Minibinder edits against an ArsR family transcriptional regulator

The target is an ArsR family transcriptional regulator from Oceanospirillales.

Target sequence: MTPVELMKLLADETRLTSVIAMKSGPRCVCDLMEILQLSQPKVSRHLAILREAGLVETERRGQWVYYSLVPQLPAWVDQTINALAPVVIESVMESTPGITITPGESSACC

Starting minibinder: MIEEFLESIKEFLSDDDDDSEKGKKIRDKLIKVAREEIKELSGKKRKEAEKELDEVEEIIEENPSANLKAAVALALFIPFLPLLNQ

The two are predicted to dock like this:
């Protein structure tokens, strides 16, 4: 993965927020739909882009599919995400009152 | 290495218009973060990093409608600061 490839992936509000939301742990599509305020098809489309790029992976946990950041990402990739995380979280909370990016996973996921 | 990064940013910001209001806020906050990180450097390294950030900001100003792209480019620039110490 090159710096330009990462920049193109993250320079989308939906994908950027998804990545930051997964920084605290795995997310199912329903969690991301709530955080992003988008329909399942739109969220799933962006998650597929992130997965195909090698930034995100899936894991089946019982009847649910969880999305998480690929483990052991290159340090510069991880550091870039870490620099963005607090600023993106603040921006999401300002623009969408009542929505928070909470640690952990939802028990009522799709 | 830094020259190639600056050229990548220039090409990236000139590609498309994203004019994001959230991107603008994120960009402005990341400029402040980068300035604070640069203050932790000393001597010649600090002066070099300040010049490089000024060049990044000039590229951003030349592409005022690429707000979210600028924010992401700044986020990549910040991890480069420790590499300047190597």
């Amino acid at each position: 993965m090159t710096p330009v490839e990462l920049m193109k992936l993250l320079a989308d509000e939906t994908r950027l927020t998804s990545v930051i939301a997964m920084k605290s742990g795995p997310r199912c599509v329903c969690d991301l739909m709530e955080i992003l305020q988008l329909s399942q098809p739109k969220v799933s489309r962006h998650l597929a882009i992130l997965r195909e790029a090698g930034l995100v992976e899936t894991e089946r946990r019982g009847q649910w599919v969880y999305y998480s950041l690929v483990p052991q990402l290159p340090a510069w990739v991880d550091q870039t995400i870490n620099a963005l995380a607090p600023v993106v979280i603040e921006s999401v909370m300002e623009s969408t009152p009542g929505i928070t990016i909470t640690p952990g996973e939802s028990s009522a996921c799709c | 290495m830094i020259e190639e990064f600056l050229e990548s940013i220039k090409e990236f910001l000139s590609d498309d218009d994203d004019d994001s209001e959230k991107g603008k806020k994120i960009r402005d906050k990341l400029i402040k973060v980068a300035r604070e990180e640069i203050k932790e450097l000393s001597g010649k390294k600090r002066k070099e990093a300040e010049k490089e950030l000024d060049e990044v900001e000039e590229i951003i100003e030349e592409n005022p409608s690429a707000n979210l792209k600028a924010a992401v480019a700044l986020a990549l620039f910040i991890p480069f600061l420790p590499l300047l110490n190597q």

Structures and outcomes alike are computed, and no binding has been tested by experiment.

1. The first mutant was compared with the starting design, the initial reference. It carried isoleucine in place of Ser8 on helix 1, which only grazed the target's Val4, and leucine in place of Lys22 on helix 2, which packed on the target's Glu13 and hydrogen-bonded to its Ser95. The mutant was a better predicted binder and became the reference. Leu22 gave up the hydrogen bond but kept Glu13 and added Val87 and Val88, while Ile8 made only slight contact with Val4 and Met7. Nonpolar side chains probably suit these valines, though the two edits were not separated.

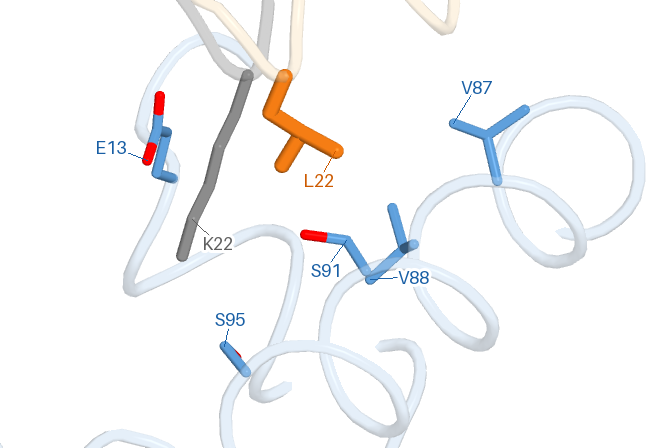
Leucine in place of Lys22, with the old side chain gray, the new one orange, and target residues Glu13, Val87, Val88, Ser91 and Ser95 blue. Only one of the repeated predictions is pictured each time, with dashes for its possible hydrogen bonds; the text follows the consensus of the predictions, so the two can differ.

2. The next mutant had isoleucine in place of Leu83, near the end of helix 4, where the leucine had no steady contact with the target. As a predicted binder it was on a par with the reference, which stayed in place. Ile83 found no steady contact either, and the two side chains are equally nonpolar, so little was likely to change.

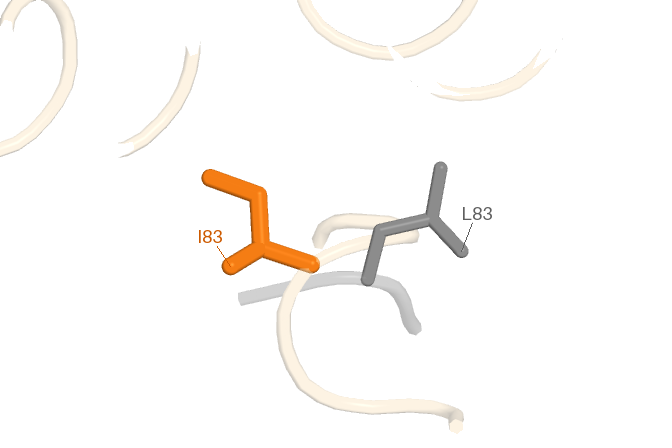
Isoleucine in place of Leu83, with no target residue close enough to be drawn.

3. Two edits came together here: arginine in place of Ile26, which packed on the target's Leu84 and Val87 from helix 2, and methionine in place of Lys69, which lightly touched its Ala11 from helix 4. The mutant was a far poorer predicted binder, and the reference stood. The model gave no trustworthy placement, so new contacts cannot be read. A charge set among Leu84 and Val87 is a plausible cause, but the methionine was not tested apart.

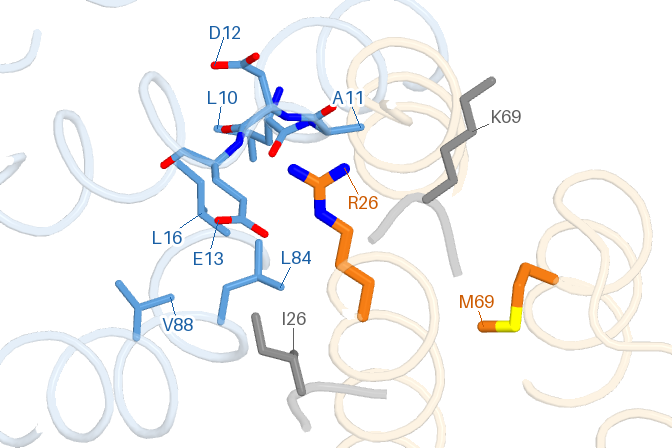
Arginine in place of Ile26 and methionine in place of Lys69, laid onto the earlier design's pose, near target residues Leu10, Ala11, Asp12, Glu13, Leu16, Leu84 and Val88.

4. This mutant put glycine in place of Leu22, which packed on the target's Glu13, Val87 and Val88, and histidine in place of Ala75, a small helix 4 residue packed on its Leu84. It too was a far poorer predicted binder and was not carried forward. Its modeled position was too uncertain to show what replaced those contacts. Glycine has no side chain to cover the valines, and histidine is bulkier and more polar than alanine; either could have contributed.

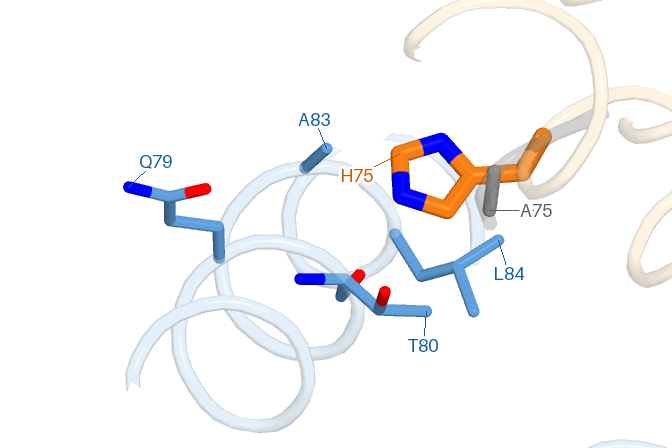
Histidine in place of Ala75, with target residues Gln79, Thr80, Ala83 and Leu84.

5. Three edits were combined: valine in place of Ile26, which packed on the target's Leu84 and Val87; glutamine in place of Leu76, which packed on its Pro3, Met7 and Trp76 from helix 4; and serine in place of Asn85, which had no steady contact. The mutant was predicted to bind about as well as the reference, which was kept. Val26 packed on Val87 and Val88. Gln76 lost Trp76 but reached Thr80, and its side chain hydrogen-bonded to the backbone of Pro3. That bond may have offset some lost nonpolar contact.

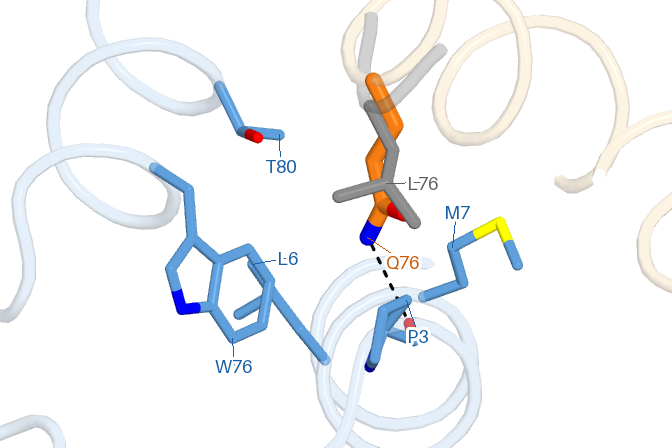
Glutamine in place of Leu76, with target residues Pro3, Leu6, Met7, Trp76 and Thr80.

6. Here histidine took the place of both Ser20, which hydrogen-bonded to the target's Glu13, and Lys25, which formed a salt bridge with its Glu94. Glutamine stood in place of Val72, which packed on Met7, Leu10, Ala11 and Leu84 of the target. This was a far poorer predicted binder, so the reference was unchanged. No reliable pose emerged to compare. Polar glutamine among those mostly nonpolar residues and the loss of lysine's firm positive charge are both reasonable suspects, and the mutant cannot divide the blame.

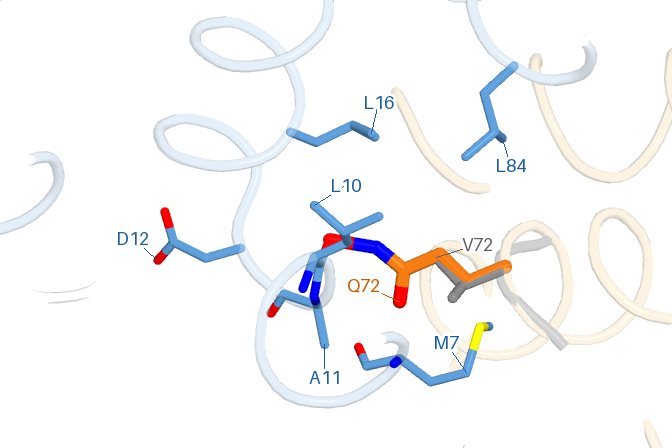
Glutamine in place of Val72, with target residues Met7, Leu10, Ala11, Asp12, Leu16 and Leu84.

7. This mutant carried leucine in place of Ile8, which lightly touched the target's Val4 and Met7; leucine in place of Ala71, which brushed its Leu84; and lysine in place of Ala75, which packed on Leu84. It was a far poorer predicted binder and was set aside. Again the model could not place it with confidence. Lysine brings both length and charge to a spot beside a leucine, a likely problem, though the bulkier residue at 71 may also matter.

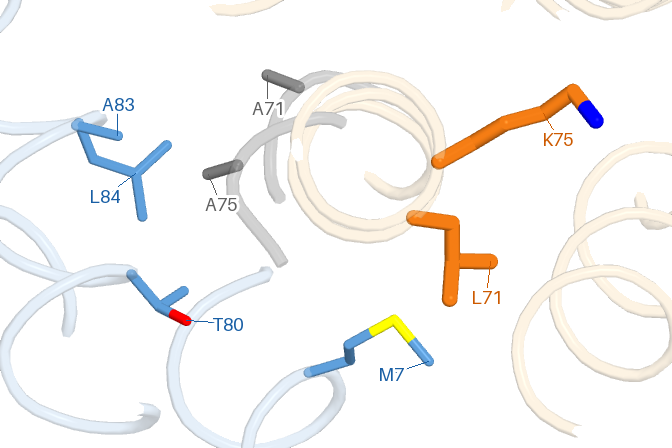
Lysine in place of Ala75 and leucine in place of Ala71, laid onto the earlier design's pose, near target residues Met7, Thr80, Ala83 and Leu84.

8. All three edits lay on helix 4: asparagine in place of Ala75, which packed on the target's Leu84; tyrosine in place of Leu76, which packed on its Pro3, Met7 and Trp76; and isoleucine in place of Phe80, which packed on Trp76. The mutant was a poorer predicted binder, and the reference remained. Asn75 kept Leu84 and its side chain hydrogen-bonded to the backbone of Thr80; Tyr76 kept its contacts and added Thr80. Ile80, however, had no steady contact, so the lost aromatic packing on Trp76 may explain the result.

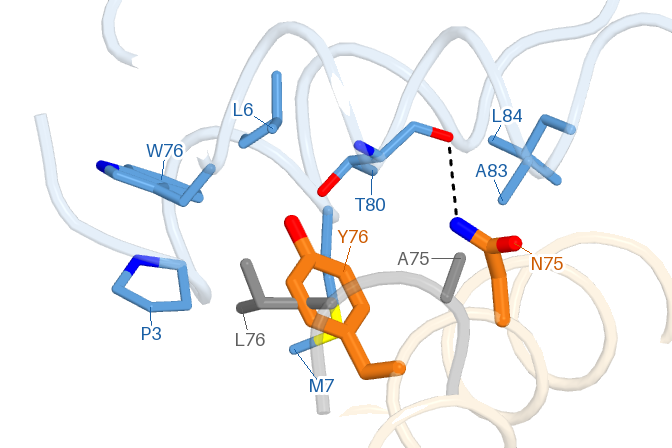
Tyrosine in place of Leu76 and asparagine in place of Ala75, with target residues Pro3, Leu6, Met7, Trp76, Thr80, Ala83 and Leu84.

9. The edits were arginine in place of Lys25, which formed a salt bridge with the target's Glu94; isoleucine in place of Val56 on helix 3; and lysine in place of Pro82 on helix 4. Neither Val56 nor Pro82 had a steady contact. The mutant was a better predicted binder and became the new reference. Arg25 kept the salt bridge and added a hydrogen bond to Ser95, while Ile56 and Lys82 still met nothing steadily. Leu22 shifted from Val87 and Val88 to Ser91 and Val92. Arginine's added bond is the clearest candidate for the gain, but the edits were not isolated.

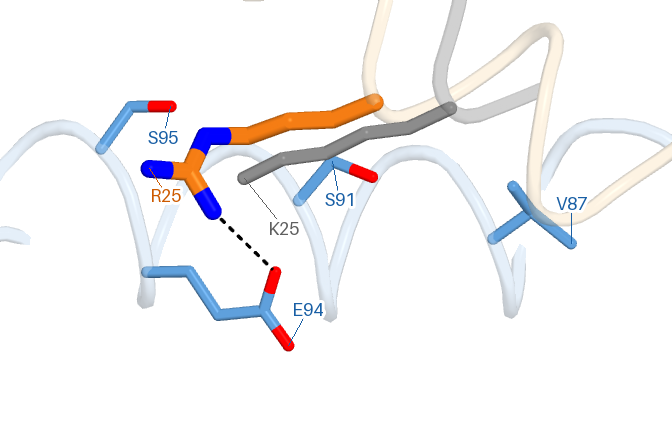
Arginine in place of Lys25, with target residues Val87, Ser91, Glu94 and Ser95.

10. Alanine replaced Arg25, removing the side chain that bridged to the target's Glu94 and hydrogen-bonded to its Ser95, and valine replaced Ala75, which packed on Leu84. This proved a far poorer predicted binder, and the reference held. Val75 actually gained packing on Thr80 and Ala83 while keeping Leu84, but Ala25 only grazed Ser91 and Ser95. Loss of the positive charge facing Glu94 is the likelier cause, with some doubt left by the paired edit.

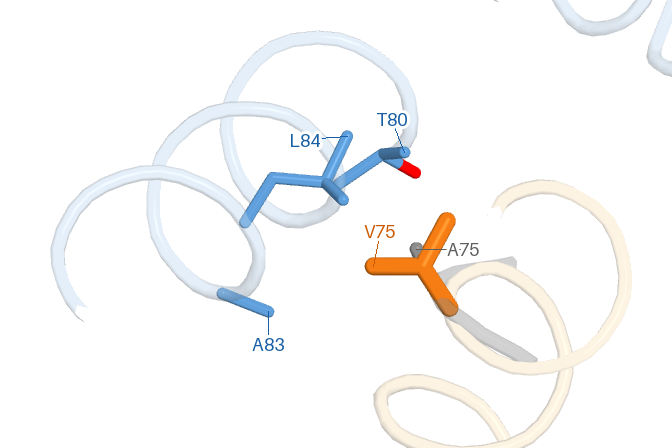
Valine in place of Ala75, with target residues Thr80, Ala83 and Leu84.

11. This mutant had leucine in place of Ile2, which had no steady contact; lysine in place of Arg25, with its salt bridge to the target's Glu94 and hydrogen bond to Ser95; and asparagine in place of Leu30, which packed on its Val87 from helix 2. It was a poorer predicted binder and was dropped. Lys25 only grazed Val87 and Glu94, and Asn30 only grazed Ala83 and Leu84. Weaker polar contacts at 25 and a polar group in place of a nonpolar one at 30 may both have cost something.

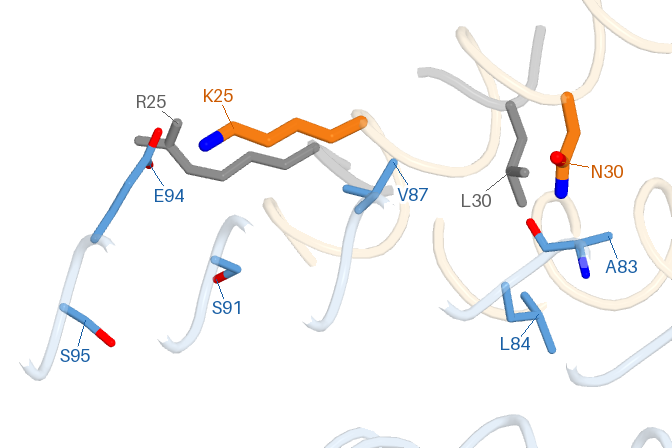
Lysine in place of Arg25 and asparagine in place of Leu30, with target residues Ala83, Leu84, Val87, Ser91, Glu94 and Ser95.

12. A single edit put proline in place of Leu68, which packed on the target's Ala11, Asp12 and Glu13 from helix 4. The mutant was a far poorer predicted binder, leaving the reference as it was. Pro68 kept only Ala11, and nearby Val72 lost its own packing there. Proline fits poorly within a helix and is smaller than leucine, so both shape and coverage probably suffered.

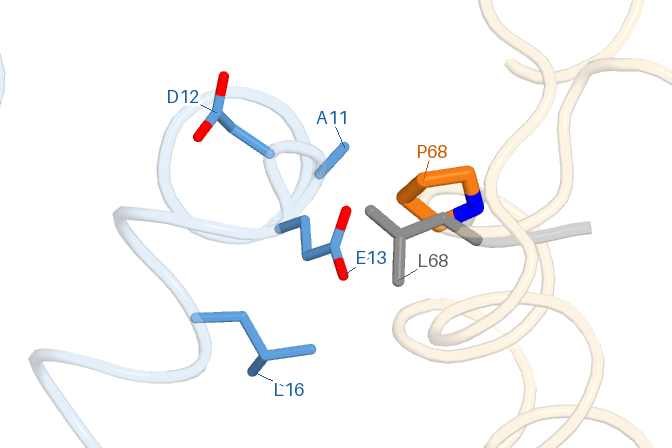
Proline in place of Leu68, with target residues Ala11, Asp12, Glu13 and Leu16.

13. Glycine alone took the place of Pro79, a helix 4 residue packed on the target's Gln79. This was a better predicted binder and became the reference. Gly79 itself only grazed Gln79 and Thr80, but its neighbors did more: Leu76 and Phe80 packed on Trp76, and Lys82 on Gln79. Removing proline's constraint may have let this stretch settle better against the target.

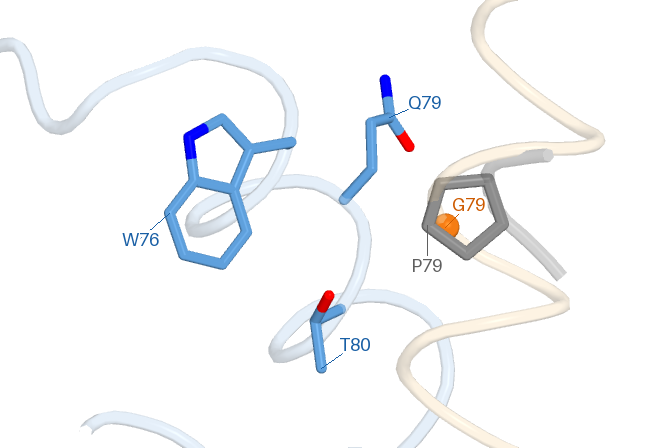
Glycine in place of Pro79, with target residues Trp76, Gln79 and Thr80.

14. Aspartate replaced Leu76, which packed on the target's Pro3, Met7 and Trp76. The mutant was a poorer predicted binder, and the reference was retained. Asp76 hydrogen-bonded to Thr80 but kept packing only on Met7, and Phe80 lost Trp76. A negative charge probably suits this largely nonpolar patch badly, and one hydrogen bond did not make up for it.

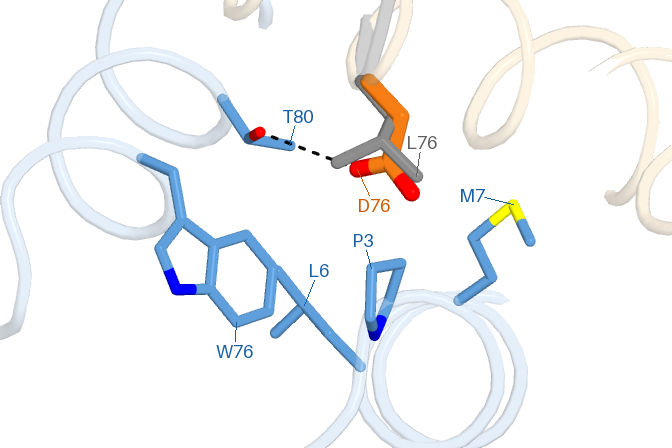
Aspartate in place of Leu76, with target residues Pro3, Leu6, Met7, Trp76 and Thr80.

15. Isoleucine in place of Leu83 was tried again, now that the leucine packed on the target's Ala75, Trp76 and Gln79. The mutant was level with the reference as a predicted binder, and the reference stayed. Ile83 kept Ala75 and Trp76 but not Gln79. The two side chains match in size and polarity, which likely explains the tie.

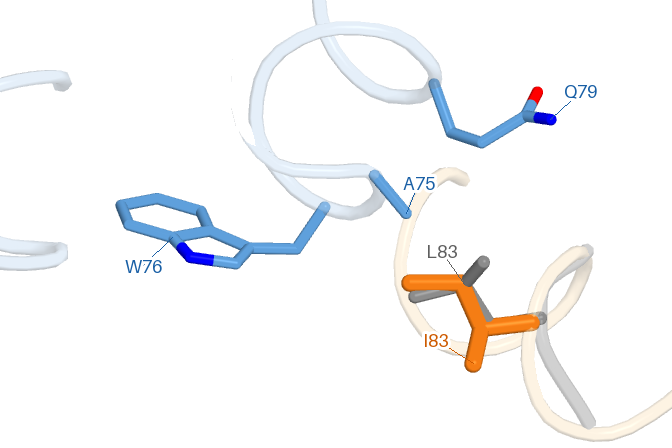
Isoleucine in place of Leu83, with target residues Ala75, Trp76 and Gln79.

16. Aspartate replaced Phe12, which packed on the target's Met7 and Lys8 from helix 1, and methionine replaced Leu22, which packed on its Glu13, Ser91 and Val92. The pair made a poorer predicted binder, and the reference was kept. Asp12 held only Met7; Met22 held Glu13 and traded the other two for Val88. The loss of a large aromatic at 12 is the more drastic change, though the methionine's share is unknown.

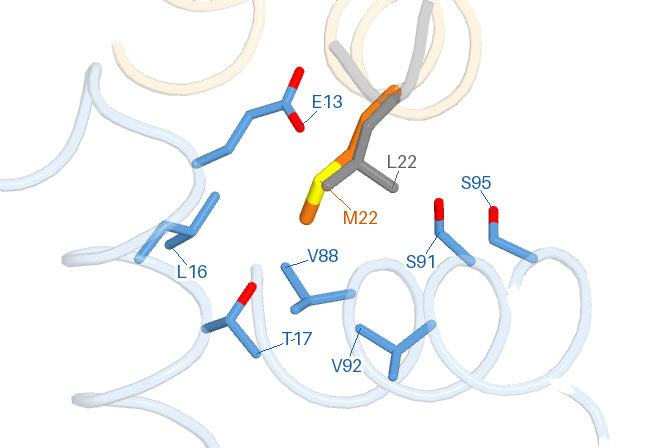
Methionine in place of Leu22, with target residues Glu13, Leu16, Thr17, Val88, Ser91, Val92 and Ser95.

17. Valine alone stood in place of Leu76, which packed on the target's Pro3, Met7 and Trp76. Its predicted binding was essentially unchanged, so the reference remained. Val76 kept Met7 and Trp76 and lost Pro3. A somewhat smaller nonpolar side chain seems to be enough here.

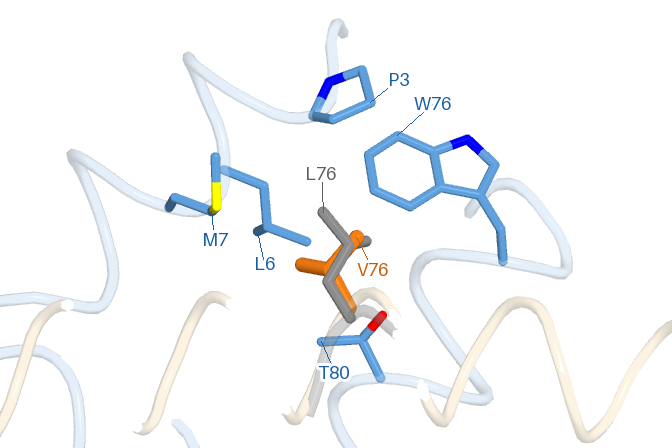
Valine in place of Leu76, with target residues Pro3, Leu6, Met7, Trp76 and Thr80.

18. The same valine in place of Leu76, again giving up a leucine packed on Pro3, Met7 and Trp76, was joined by valine in place of Ile38 on helix 2 and arginine in place of Glu48 on helix 3. Neither of those positions had a steady contact. The mutant matched the reference as a predicted binder and did not replace it. Val76 again held Met7 and Trp76, Val38 and Arg48 stayed clear of the target, and the binder's Phe5 packed on Pro3, perhaps covering part of what leucine left.

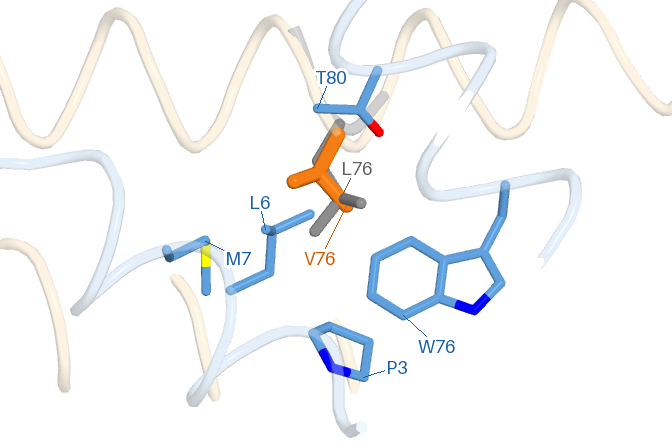
Valine in place of Leu76 in the mutant with edits at 38 and 48, with target residues Pro3, Leu6, Met7, Trp76 and Thr80.

19. Valine in place of Leu76, with the same starting contacts, was next paired with lysine in place of Ser65, a loop residue without steady contact. This mutant was also no better or poorer a predicted binder than the reference, which stood. Val76 kept Met7 and Trp76, Phe5 again packed on Pro3, and Lys82 packed on Ala83. Lys65 made no steady contact, so its added charge had no visible role at the interface.

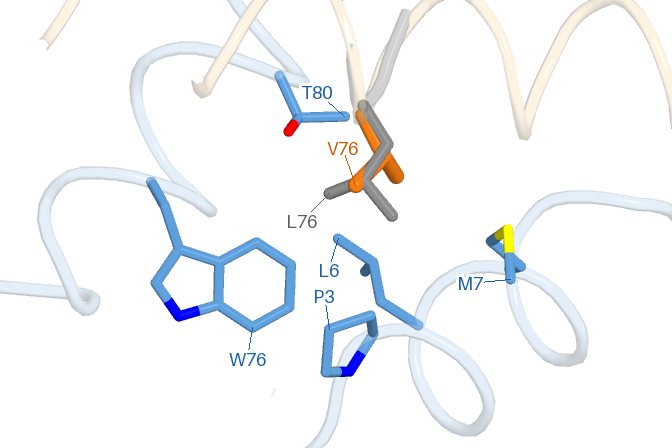
Valine in place of Leu76 in the mutant with lysine at 65, with target residues Pro3, Leu6, Met7, Trp76 and Thr80.

The overall best was the mutant with glycine in place of Pro79, which also carried Ile8, Leu22, Arg25, Ile56 and Lys82 from earlier edits. It was a far better predicted binder than the starting design.

Final design: MIEEFLEIIKEFLSDDDDDSELGKRIRDKLIKVAREEIKELSGKKRKEAEKELDEIEEIIEENPSANLKAAVALALFIGFLKLLNQ

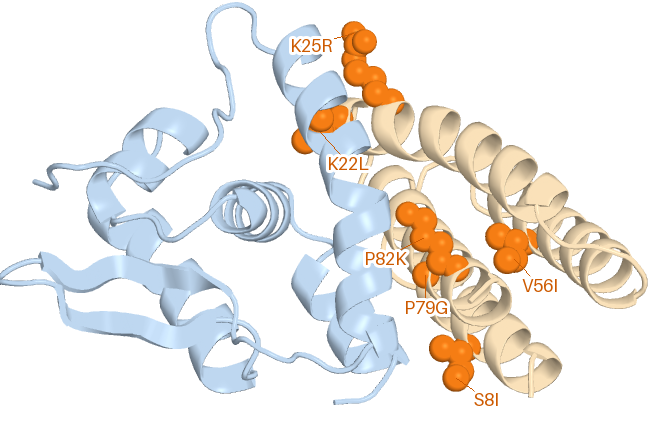
The whole final complex, with the target pale blue, the binder pale orange, and side chains that differ from the start as orange spheres.

What this target wants, as far as the predictions go, is a nonpolar surface with charge at one edge. On helix 4, Leu68 covers Ala11, Asp12 and Glu13, and proline there was strongly disfavored. Val72 sits on Met7, Leu10 and Ala11 and probably needs to stay nonpolar. Position 76 accepts leucine or valine, and glutamine was tolerated alongside other edits, but aspartate was not favored. Position 79 favors glycine over proline, and 83 takes leucine or isoleucine equally well. Ala75 is best left small: every replacement came in a poorer mutant, though always with other edits. Phe80 on Trp76 and Phe12 on Met7 and Lys8 suggest a use for aromatics, again without isolated proof.

On helix 2, Leu22, Ile26 and Leu30 offer nonpolar side chains to the stretch from Val87 to Val92; valine at 26 was tolerated in combination. Beside them, positive charge answers the target's acids: Lys29 pairs with Glu90 and Glu94, and Arg25 with Glu94. The predictions favor arginine at 25, although no mutant tested it alone. They advise against charge within the nonpolar patch, proline at 68, and loss of the positive charge facing Glu94.